# Nanobody edits against a DUF4387 domain-containing protein

The target is a DUF4387 domain-containing protein from Alphaproteobacteria.

Target sequence: MSSVAQIVQKVRSKNAGPFWLTIDIFCGSPAAYAQIAQGLSTDRVAALFRTTPDQIKRFDIADLNVVKFSLPRPTIQGSRTDRDMHGAGWAPLIAELEIN

Starting nanobody sequence, numbered sequentially rather than by an antibody scheme: EVQLLESGGGEVQPGGSLRLSCAASGFTVSSYMMSWYRQAPGKQREWVSVILRGGIEDYAESVKGRFTISRDNAKNTLYLQMSSLRAEDTAVYYCVRIDVRASPPIGGMKYYWGQGTLVTVKP

This is the structural model for those sequences.
Amino acid sequence: MSSVAQIVQKVRSKNAGPFWLTIDIFCGSPAAYAQIAQGLSTDRVAALFRTTPDQIKRFDIADLNVVKFSLPRPTIQGSRTDRDMHGAGWAPLIAELEIN
Amino acid sequence: EVQLLESGGGEVQPGGSLRLSCAASGFTVSSYMMSWYRQAPGKQREWVSVILRGGIEDYAESVKGRFTISRDNAKNTLYLQMSSLRAEDTAVYYCVRIDVRASPPIGGMKYYWGQGTLVTVKP
Repeated sequence: MSSVAQIVQKVRSKNAGPFWLTIDIFCGSPAAYAQIAQGLSTDRVAALFRTTPDQIKRFDIADLNVVKFSLPRPTIQGSRTDRDMHGAGWAPLIAELEIN
Repeated sequence: EVQLLESGGGEVQPGGSLRLSCAASGFTVSSYMMSWYRQAPGKQREWVSVILRGGIEDYAESVKGRFTISRDNAKNTLYLQMSSLRAEDTAVYYCVRIDVRASPPIGGMKYYWGQGTLVTVKP
């Protein structure tokens, strides 16, 4: 079992306006792309960010070996504001996930 | 009980260096995703750096090349080595443990925050 970080070239996240987050998984090869596309379900991403799969827009871009998610911006538990997390801080959370 | 106690903050001139420490108790730092966040006066809290359980590190672009996250498992301590400090690095710095769970339908993040240590870079 390997983490996303061990499989892919890079994970990047950023805010898309005030209410949305985008996550780009640059898999770096067709083999890594296939492993992420098959092994990282939208249900797991939804569970991680405490949303539902129907709130996540997913784009599997085989020609670029990229898997992309667009989802509502989550909040940090214990934060003084709901919007404390800048967009780049979400990528490591995806990178930590293990793929079967 | 999880406890995180930051230290090492203080005043420094631009271009200077500081090392922040985070003494952890109630858990082993190498078994968890550990992170540093900071909050400047009047600004939103922002992510600075993370070290994953496997030792992979990542950094915000604004600090990349200047800050280094590390851990000392024998001392159960997380570090942030800061160099080439700038006025915009002035903030309260927080040590954070992040628990990640993504086992549908159950998931989310749980953040354990320290109390923070103030870093002031003089103008």

Every structure and binding outcome here is a computed prediction, not a measurement.

## Candidate 1: P104Y

How is predicted binding affected by P104Y, in the binder's CDR3?

Result: Negatively, by a wide margin. In the starting design, P104 rests against D43, R44 and A47 on a target helix. With tyrosine there, the model finds no reliable binding arrangement. Proline is compact and restricts the backbone, so a large aromatic replacement may spoil both the fit and the loop's shape. The starting design remains the parent sequence.

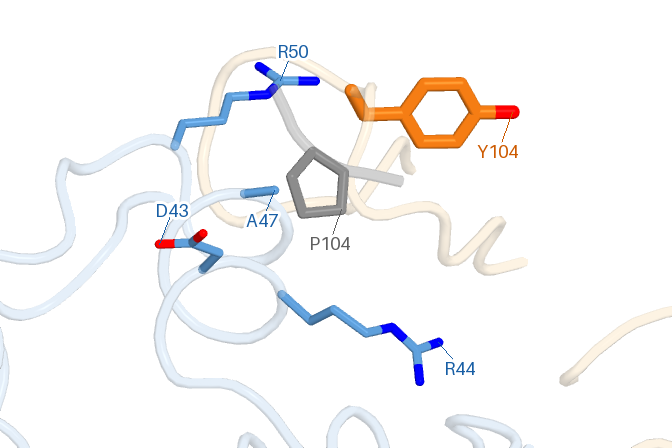
P104Y laid onto the parent's pose, with the old side chain gray, the new one orange and target D43, R44, A47 and R50 blue. Throughout, dashed lines are the polar contacts of just the one model drawn; the text goes by what most predictions agree on, which may be fewer bonds.

## Candidate 2: P104A

What is P104A likely to do to binding?

Result: It is predicted to diminish it greatly, and the edit is dropped. Alanine should be too small to crowd target D43, R44 and A47, yet this candidate also lacks a dependable pose. Bulk alone cannot explain both losses, which suggests that the proline ring itself matters.

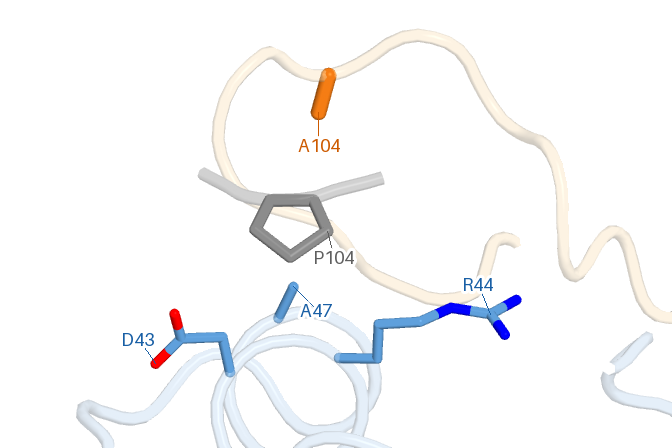
P104A laid onto the parent's pose, beside target D43, R44 and A47.

## Candidate 3: P104E/G107W

Is modelled binding better after the CDR3 edits P104E/G107W, or not?

Result: Not better, but far worse. The binder cannot be placed with confidence. Glutamate trades the proline ring for a negative charge near target D43 and R44, while tryptophan adds bulk where G107 only grazes target A47, L48 and R50. Losing proline could be enough to explain this, so the tryptophan's share is unknown. Neither edit is kept.

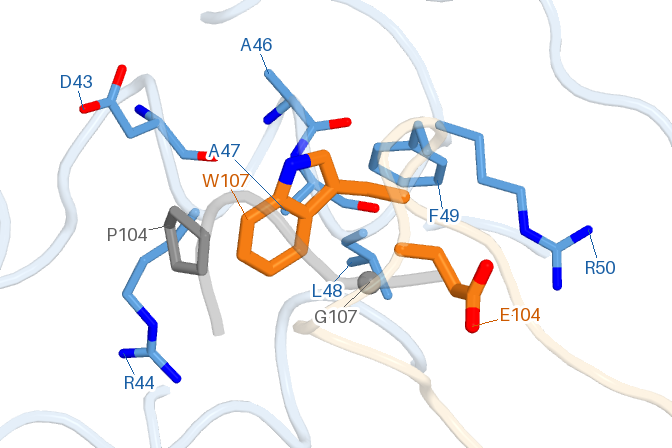
P104E/G107W laid onto the parent's pose, near target D43, R44, A47, L48 and R50.

## Candidate 4: P104S/M109V

How does P104S/M109V compare with the parent sequence?

Result: It is predicted to underperform the parent sequence, which stays in place. Besides removing the proline, it shortens M109, a CDR3 side chain lying against the hydrophobic target residues L48, W90 and L93. No trustworthy pose emerges, and the effects of the two edits cannot be separated.

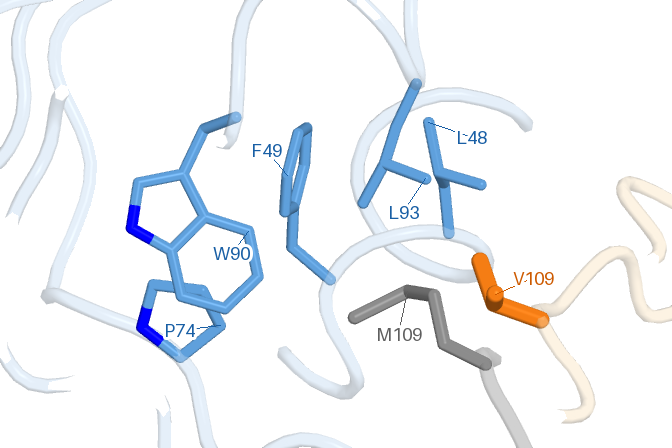
M109V with target L48, F49, P74, W90 and L93.

## Candidate 5: M109S

With M109S, would the binder be expected to hold the target more firmly?

Result: Yes, more firmly in the prediction. Serine gives up methionine's packing and only brushes target L48, R50 and L93, while binder V100 gains contact with target E96. The smaller residue may let CDR3 settle differently, but the contacts do not clearly explain the gain. This candidate becomes the parent sequence.

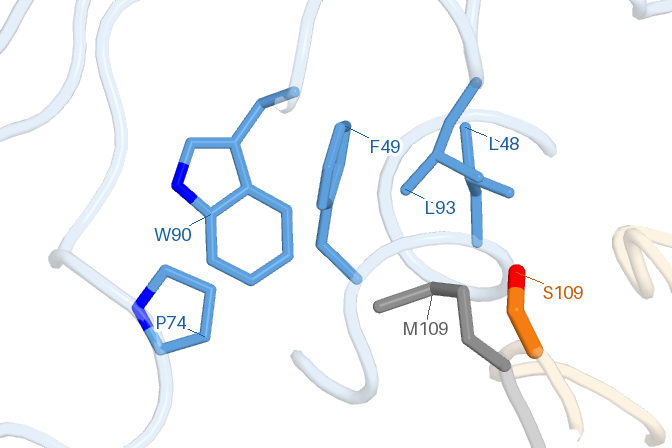
M109S with target L48, F49, P74, W90 and L93.

## Candidate 6: G108Y

How does G108Y, in CDR3, affect computed binding?

Result: Very negatively, and it is discarded. The backbone of G108 forms a hydrogen bond with the backbone of target A47, whereas the tyrosine candidate has no reliable pose. Having no side chain, glycine probably permits a close approach or a backbone turn that tyrosine cannot match.

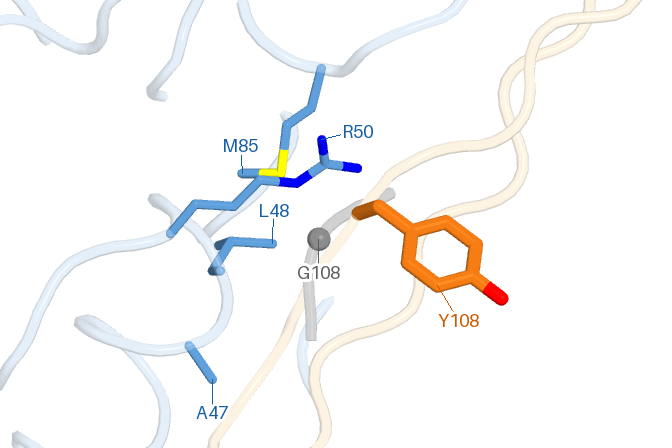
G108Y with target A47, L48, R50 and M85.

## Candidate 7: V100L/A102V/I106L

What are the CDR3 edits V100L/A102V/I106L likely to do to binding?

Result: They are predicted to weaken it sharply, and none is kept. In the parent sequence, V100 meets target E96, A102 touches target L48 and hydrogen-bonds through its backbone to target R44, and I106 skims target A47. The candidate has no convincing placement. Even modest enlargement at 100 or 102 may crowd a close fit, though no edit is isolated.

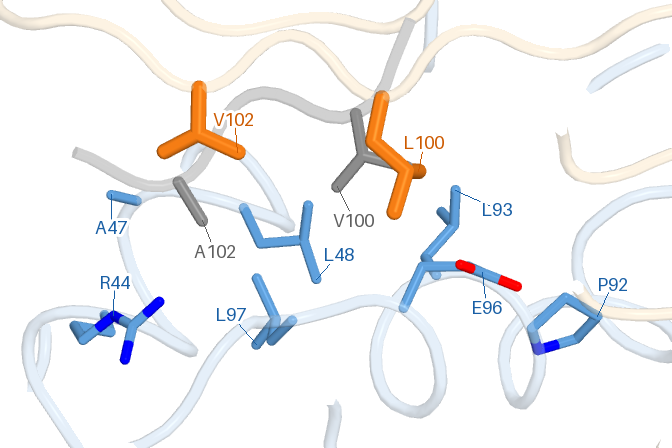
V100L/A102V with target R44, A47, L48, L93, E96 and L97.

## Candidate 8: R101V/G107W/G108Q

Is predicted binding better after R101V/G107W/G108Q, or not?

Result: No, it is much worse, and the parent sequence stands. Binder R101 and G107 make only glancing contact around target A47, while G108 bonds to its backbone. The edits leave the pose uncertain. Replacing neighbouring glycines plausibly distorts this stretch of CDR3, although R101V may contribute too.

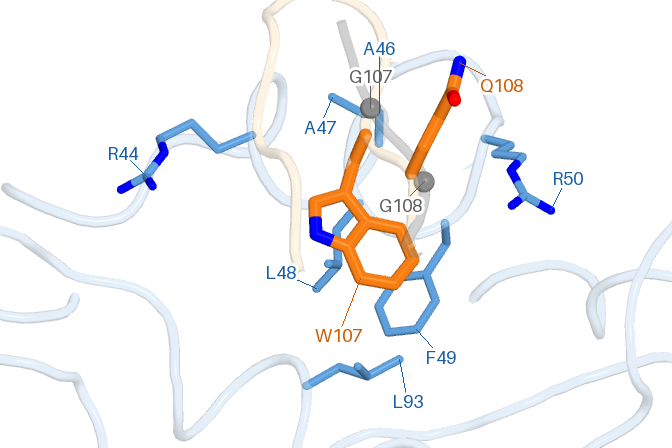
G107W/G108Q laid onto the parent's pose, near target A47, L48, F49 and R50.

## Candidate 9: E57T/S109I/K110F

How does E57T/S109I/K110F fare against the parent sequence?

Result: It is predicted to outperform it, and all three edits carry forward. Where serine made light contact, I109 nestles against target L48, F49 and L93, a sensible match for a hydrophobic side chain. Unlike lysine, F110 just reaches target R50, and it removes a positive charge near that arginine. Position 57, in CDR2, has no lasting contact before or after.

Elsewhere, binder V100 gains target L48 and L93, A102 gains target L97, and Y111 loses target M85. Better hydrophobic packing is a reasonable explanation, but the credit belongs to the combination.

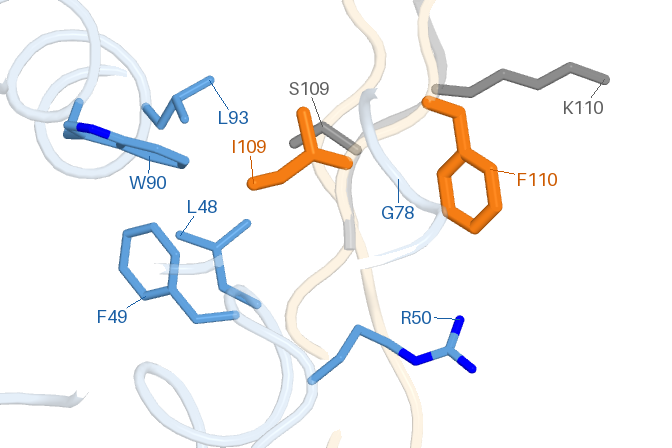
S109I/K110F with target L48, F49, R50, W90 and L93.

## Candidate 10: L52Y/I56L

Would the CDR2 edits L52Y/I56L give a firmer modelled grip?

Result: No, a far weaker one is predicted, so both are dropped. L52 lies against target A95 and E96, and I56 against target A5. After the edits, no pose is dependable. These helical surfaces may not accommodate an aromatic ring at 52 or different branching at 56.

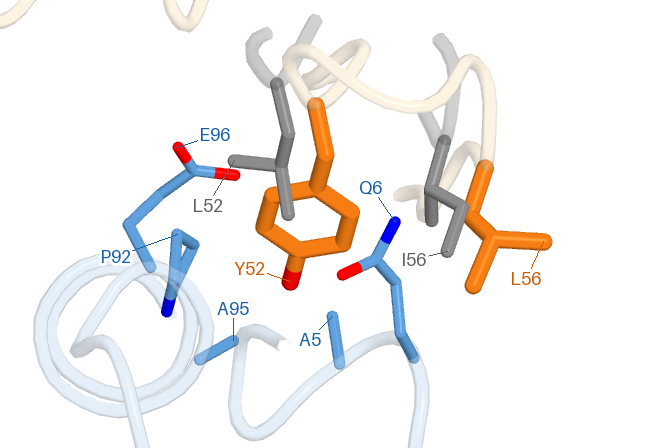
L52Y/I56L with target A5, Q6, P92, A95 and E96.

## Candidate 11: D58G/G108D

How is predicted binding affected by D58G/G108D?

Result: It suffers badly, and neither edit survives. D58 in CDR2 only grazes target P92, whereas G108 supplies the backbone bond to target A47. The model cannot settle on a complex. Since every replacement of G108 has accompanied a large loss, G108D is the likelier cause, though glycine at 58 could also loosen CDR2.

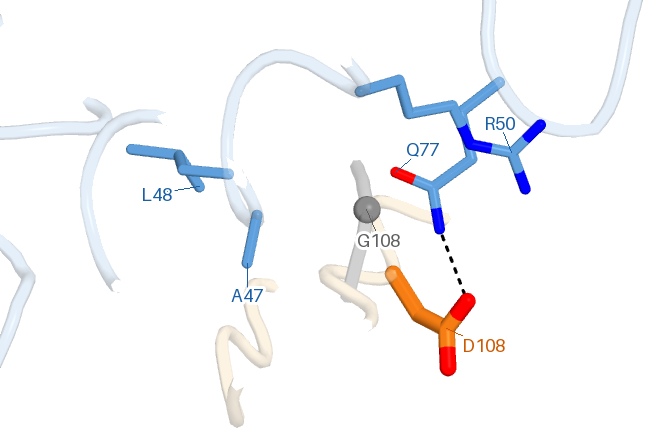
G108D with target A47, L48, R50 and Q77.

## Candidate 12: R53Y/P104D/Y111V

What is the likely effect of R53Y/P104D/Y111V on binding?

Result: A steep predicted decline, leaving the parent sequence unchanged. R53 in CDR2 forms salt bridges with target E96 and E98, which neutral tyrosine cannot do. The candidate also loses P104 and shrinks Y111, a CDR3 residue lightly touching target L93. With no credible pose and several plausible causes, the blame cannot be divided.

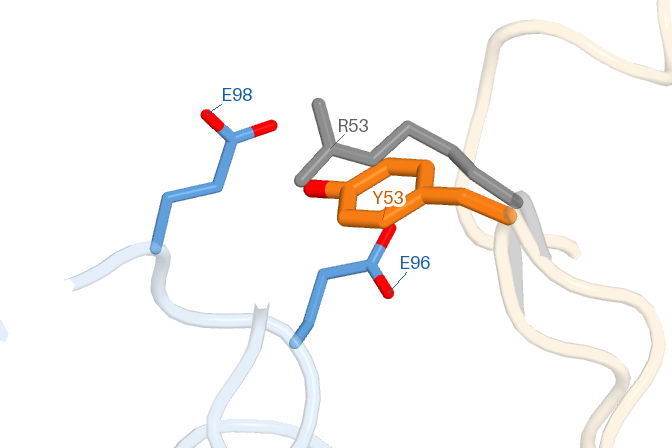
R53Y laid onto the parent's pose, beside target E96 and E98.

## Candidate 13: I56R/P104S

Is computed binding better after I56R/P104S, or not?

Result: No, it is worse, and the pair is set aside. R56 keeps isoleucine's contact with target A5 and adds a hydrogen bond to its backbone, while R53 gains a backbone hydrogen bond to target E96. However, S104 merely brushes target A47, giving up target D43 and R44, and L52 loses target A95. The lost packing appears to outweigh the new bonds.

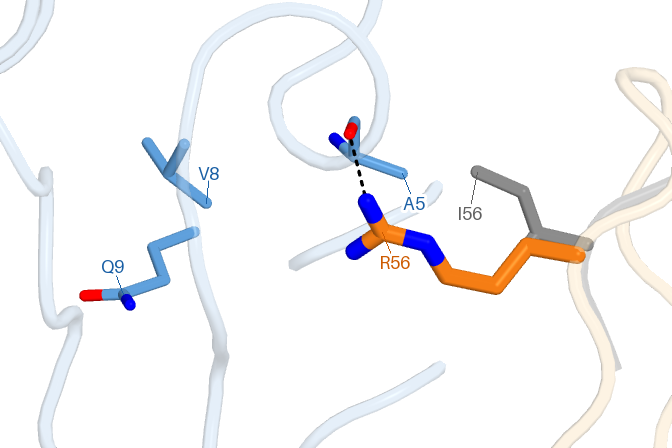
I56R with target A5, V8 and Q9.

## Candidate 14: I106L

How does I106L alone compare with the parent sequence?

Result: It is predicted to roughly match it, and is not adopted. Both isoleucine and leucine only skim target A47, so their shape probably matters little. Binder R53 gains a backbone hydrogen bond to target E96 without evident benefit. This points toward V100L or A102V as the trouble in candidate 7, although the parent sequence differs.

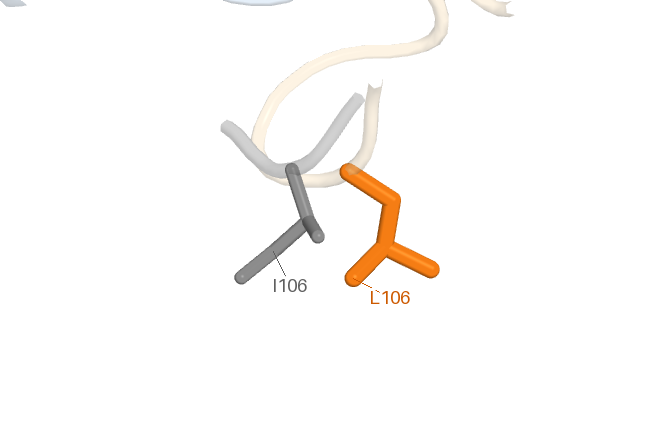
I106L, with no target residue close enough to be drawn.

## Candidate 15: V50T/G54V

With V50T/G54V in CDR2, would the binder be expected to hold on more firmly?

Result: Yes, a firmer hold is predicted, and this becomes the parent sequence. Threonine resembles valine in shape and preserves the contact with target P92. V54 reaches target Q6, where glycine had no consistent partner. Binder L52 also gains target P92, and R53 adds a backbone hydrogen bond to target E96. CDR2 seems to fit more fully, but neither edit is tested alone.

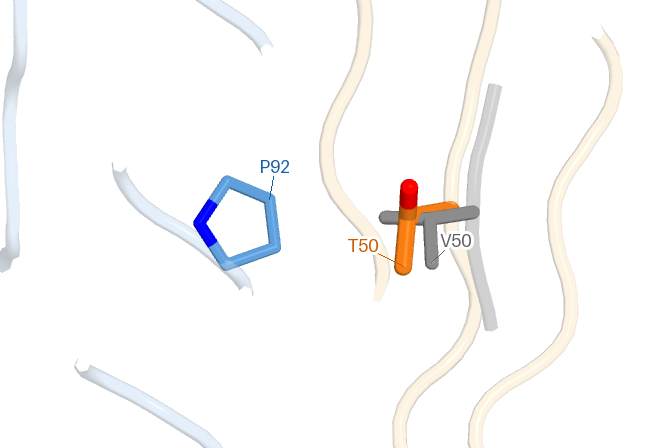
V50T beside target P92.

## Candidate 16: V54S/P104A/Y111F

How does V54S/P104A/Y111F affect modelled binding?

Result: Very unfavorably, so none of the edits is kept. S54 still meets target Q6, and the ring at 111 moves from target I76 to M85. A104 retains none of proline's contacts. Nearby, V100 loses target L93 and E96, and A102 loses its backbone bond to target R44. Together with candidate 2, this suggests that proline supports the surrounding loop.

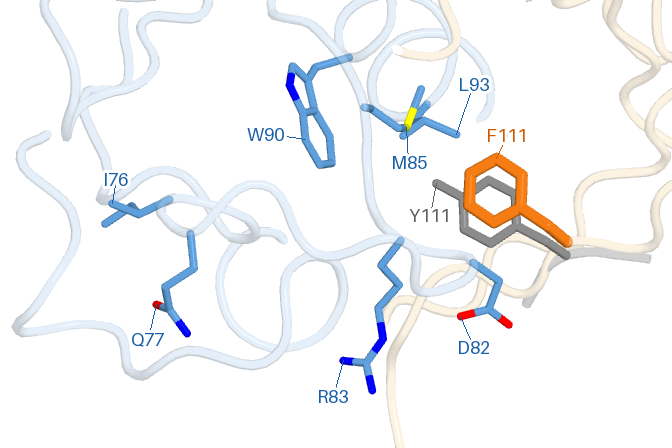
Y111F with target I76, M85, W90 and L93.

## Candidate 17: M33I/P105L/F110E

What is M33I/P105L/F110E likely to do to binding?

Result: It is expected to reduce it substantially, and the parent sequence is retained. In CDR1, I33 keeps target P92 and E96 but lacks methionine's reach to target L93. In CDR3, L105 loses a faint contact with target A47. E110 fails to engage target R50 as phenylalanine did, despite its complementary charge.

The binder also shifts. I109 gains target G89 and W90, but framework W47 loses target G89 and P92, and L52 loses target A95. Any of the edits could contribute to this movement.

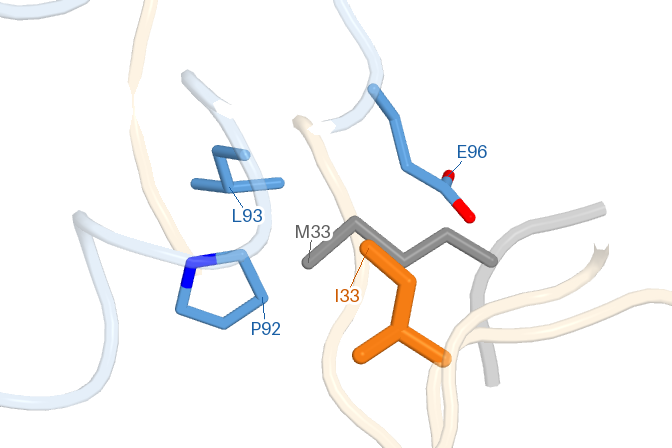
M33I with target P92, L93 and E96.

## V50T/G54V/E57T/M109I/K110F and what the target wants

Candidate 15 is the best overall, with far better predicted binding than the starting design.

Final sequence: EVQLLESGGGEVQPGGSLRLSCAASGFTVSSYMMSWYRQAPGKQREWVSTILRVGITDYAESVKGRFTISRDNAKNTLYLQMSSLRAEDTAVYYCVRIDVRASPPIGGIFYYWGQGTLVTVKP

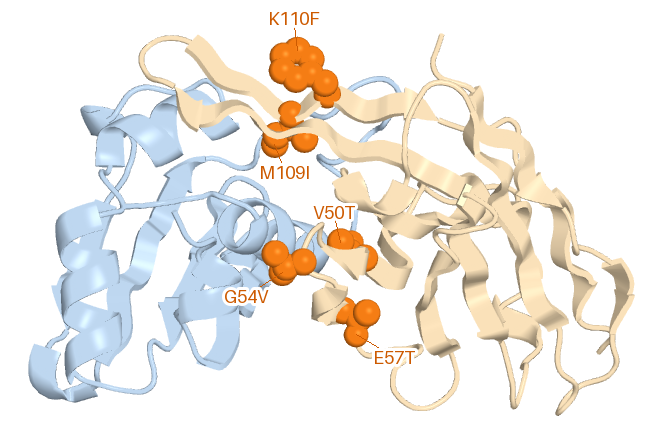
The final complex, with the target pale blue, the binder pale orange and side chains that differ from the start as orange spheres.

The predictions favor a CDR3 that fits closely along the target helix from D43 to F49. That means proline at 104, glycine at 108 for the backbone bond to target A47, and probably small side chains at V100 and A102. The best combination sets I109 against target L48, F49 and L93, and F110 against target R50. Still, serine outperforms methionine at 109, so hydrophobicity alone is no guide there.

Around target P92 to E96, the favored design packs M33, W47, T50 and L52, and pairs positively charged R53 with target E96 and E98. Aliphatic V54 and I56 extend the contact to target Q6 and A5.

Above all, the predictions argue against replacing P104 or G108. Less certainly, because the evidence comes from combined edits, they disfavor added bulk at binder positions 52, 100, 102 and 107, removal of the R53 charge, and glutamate at 110.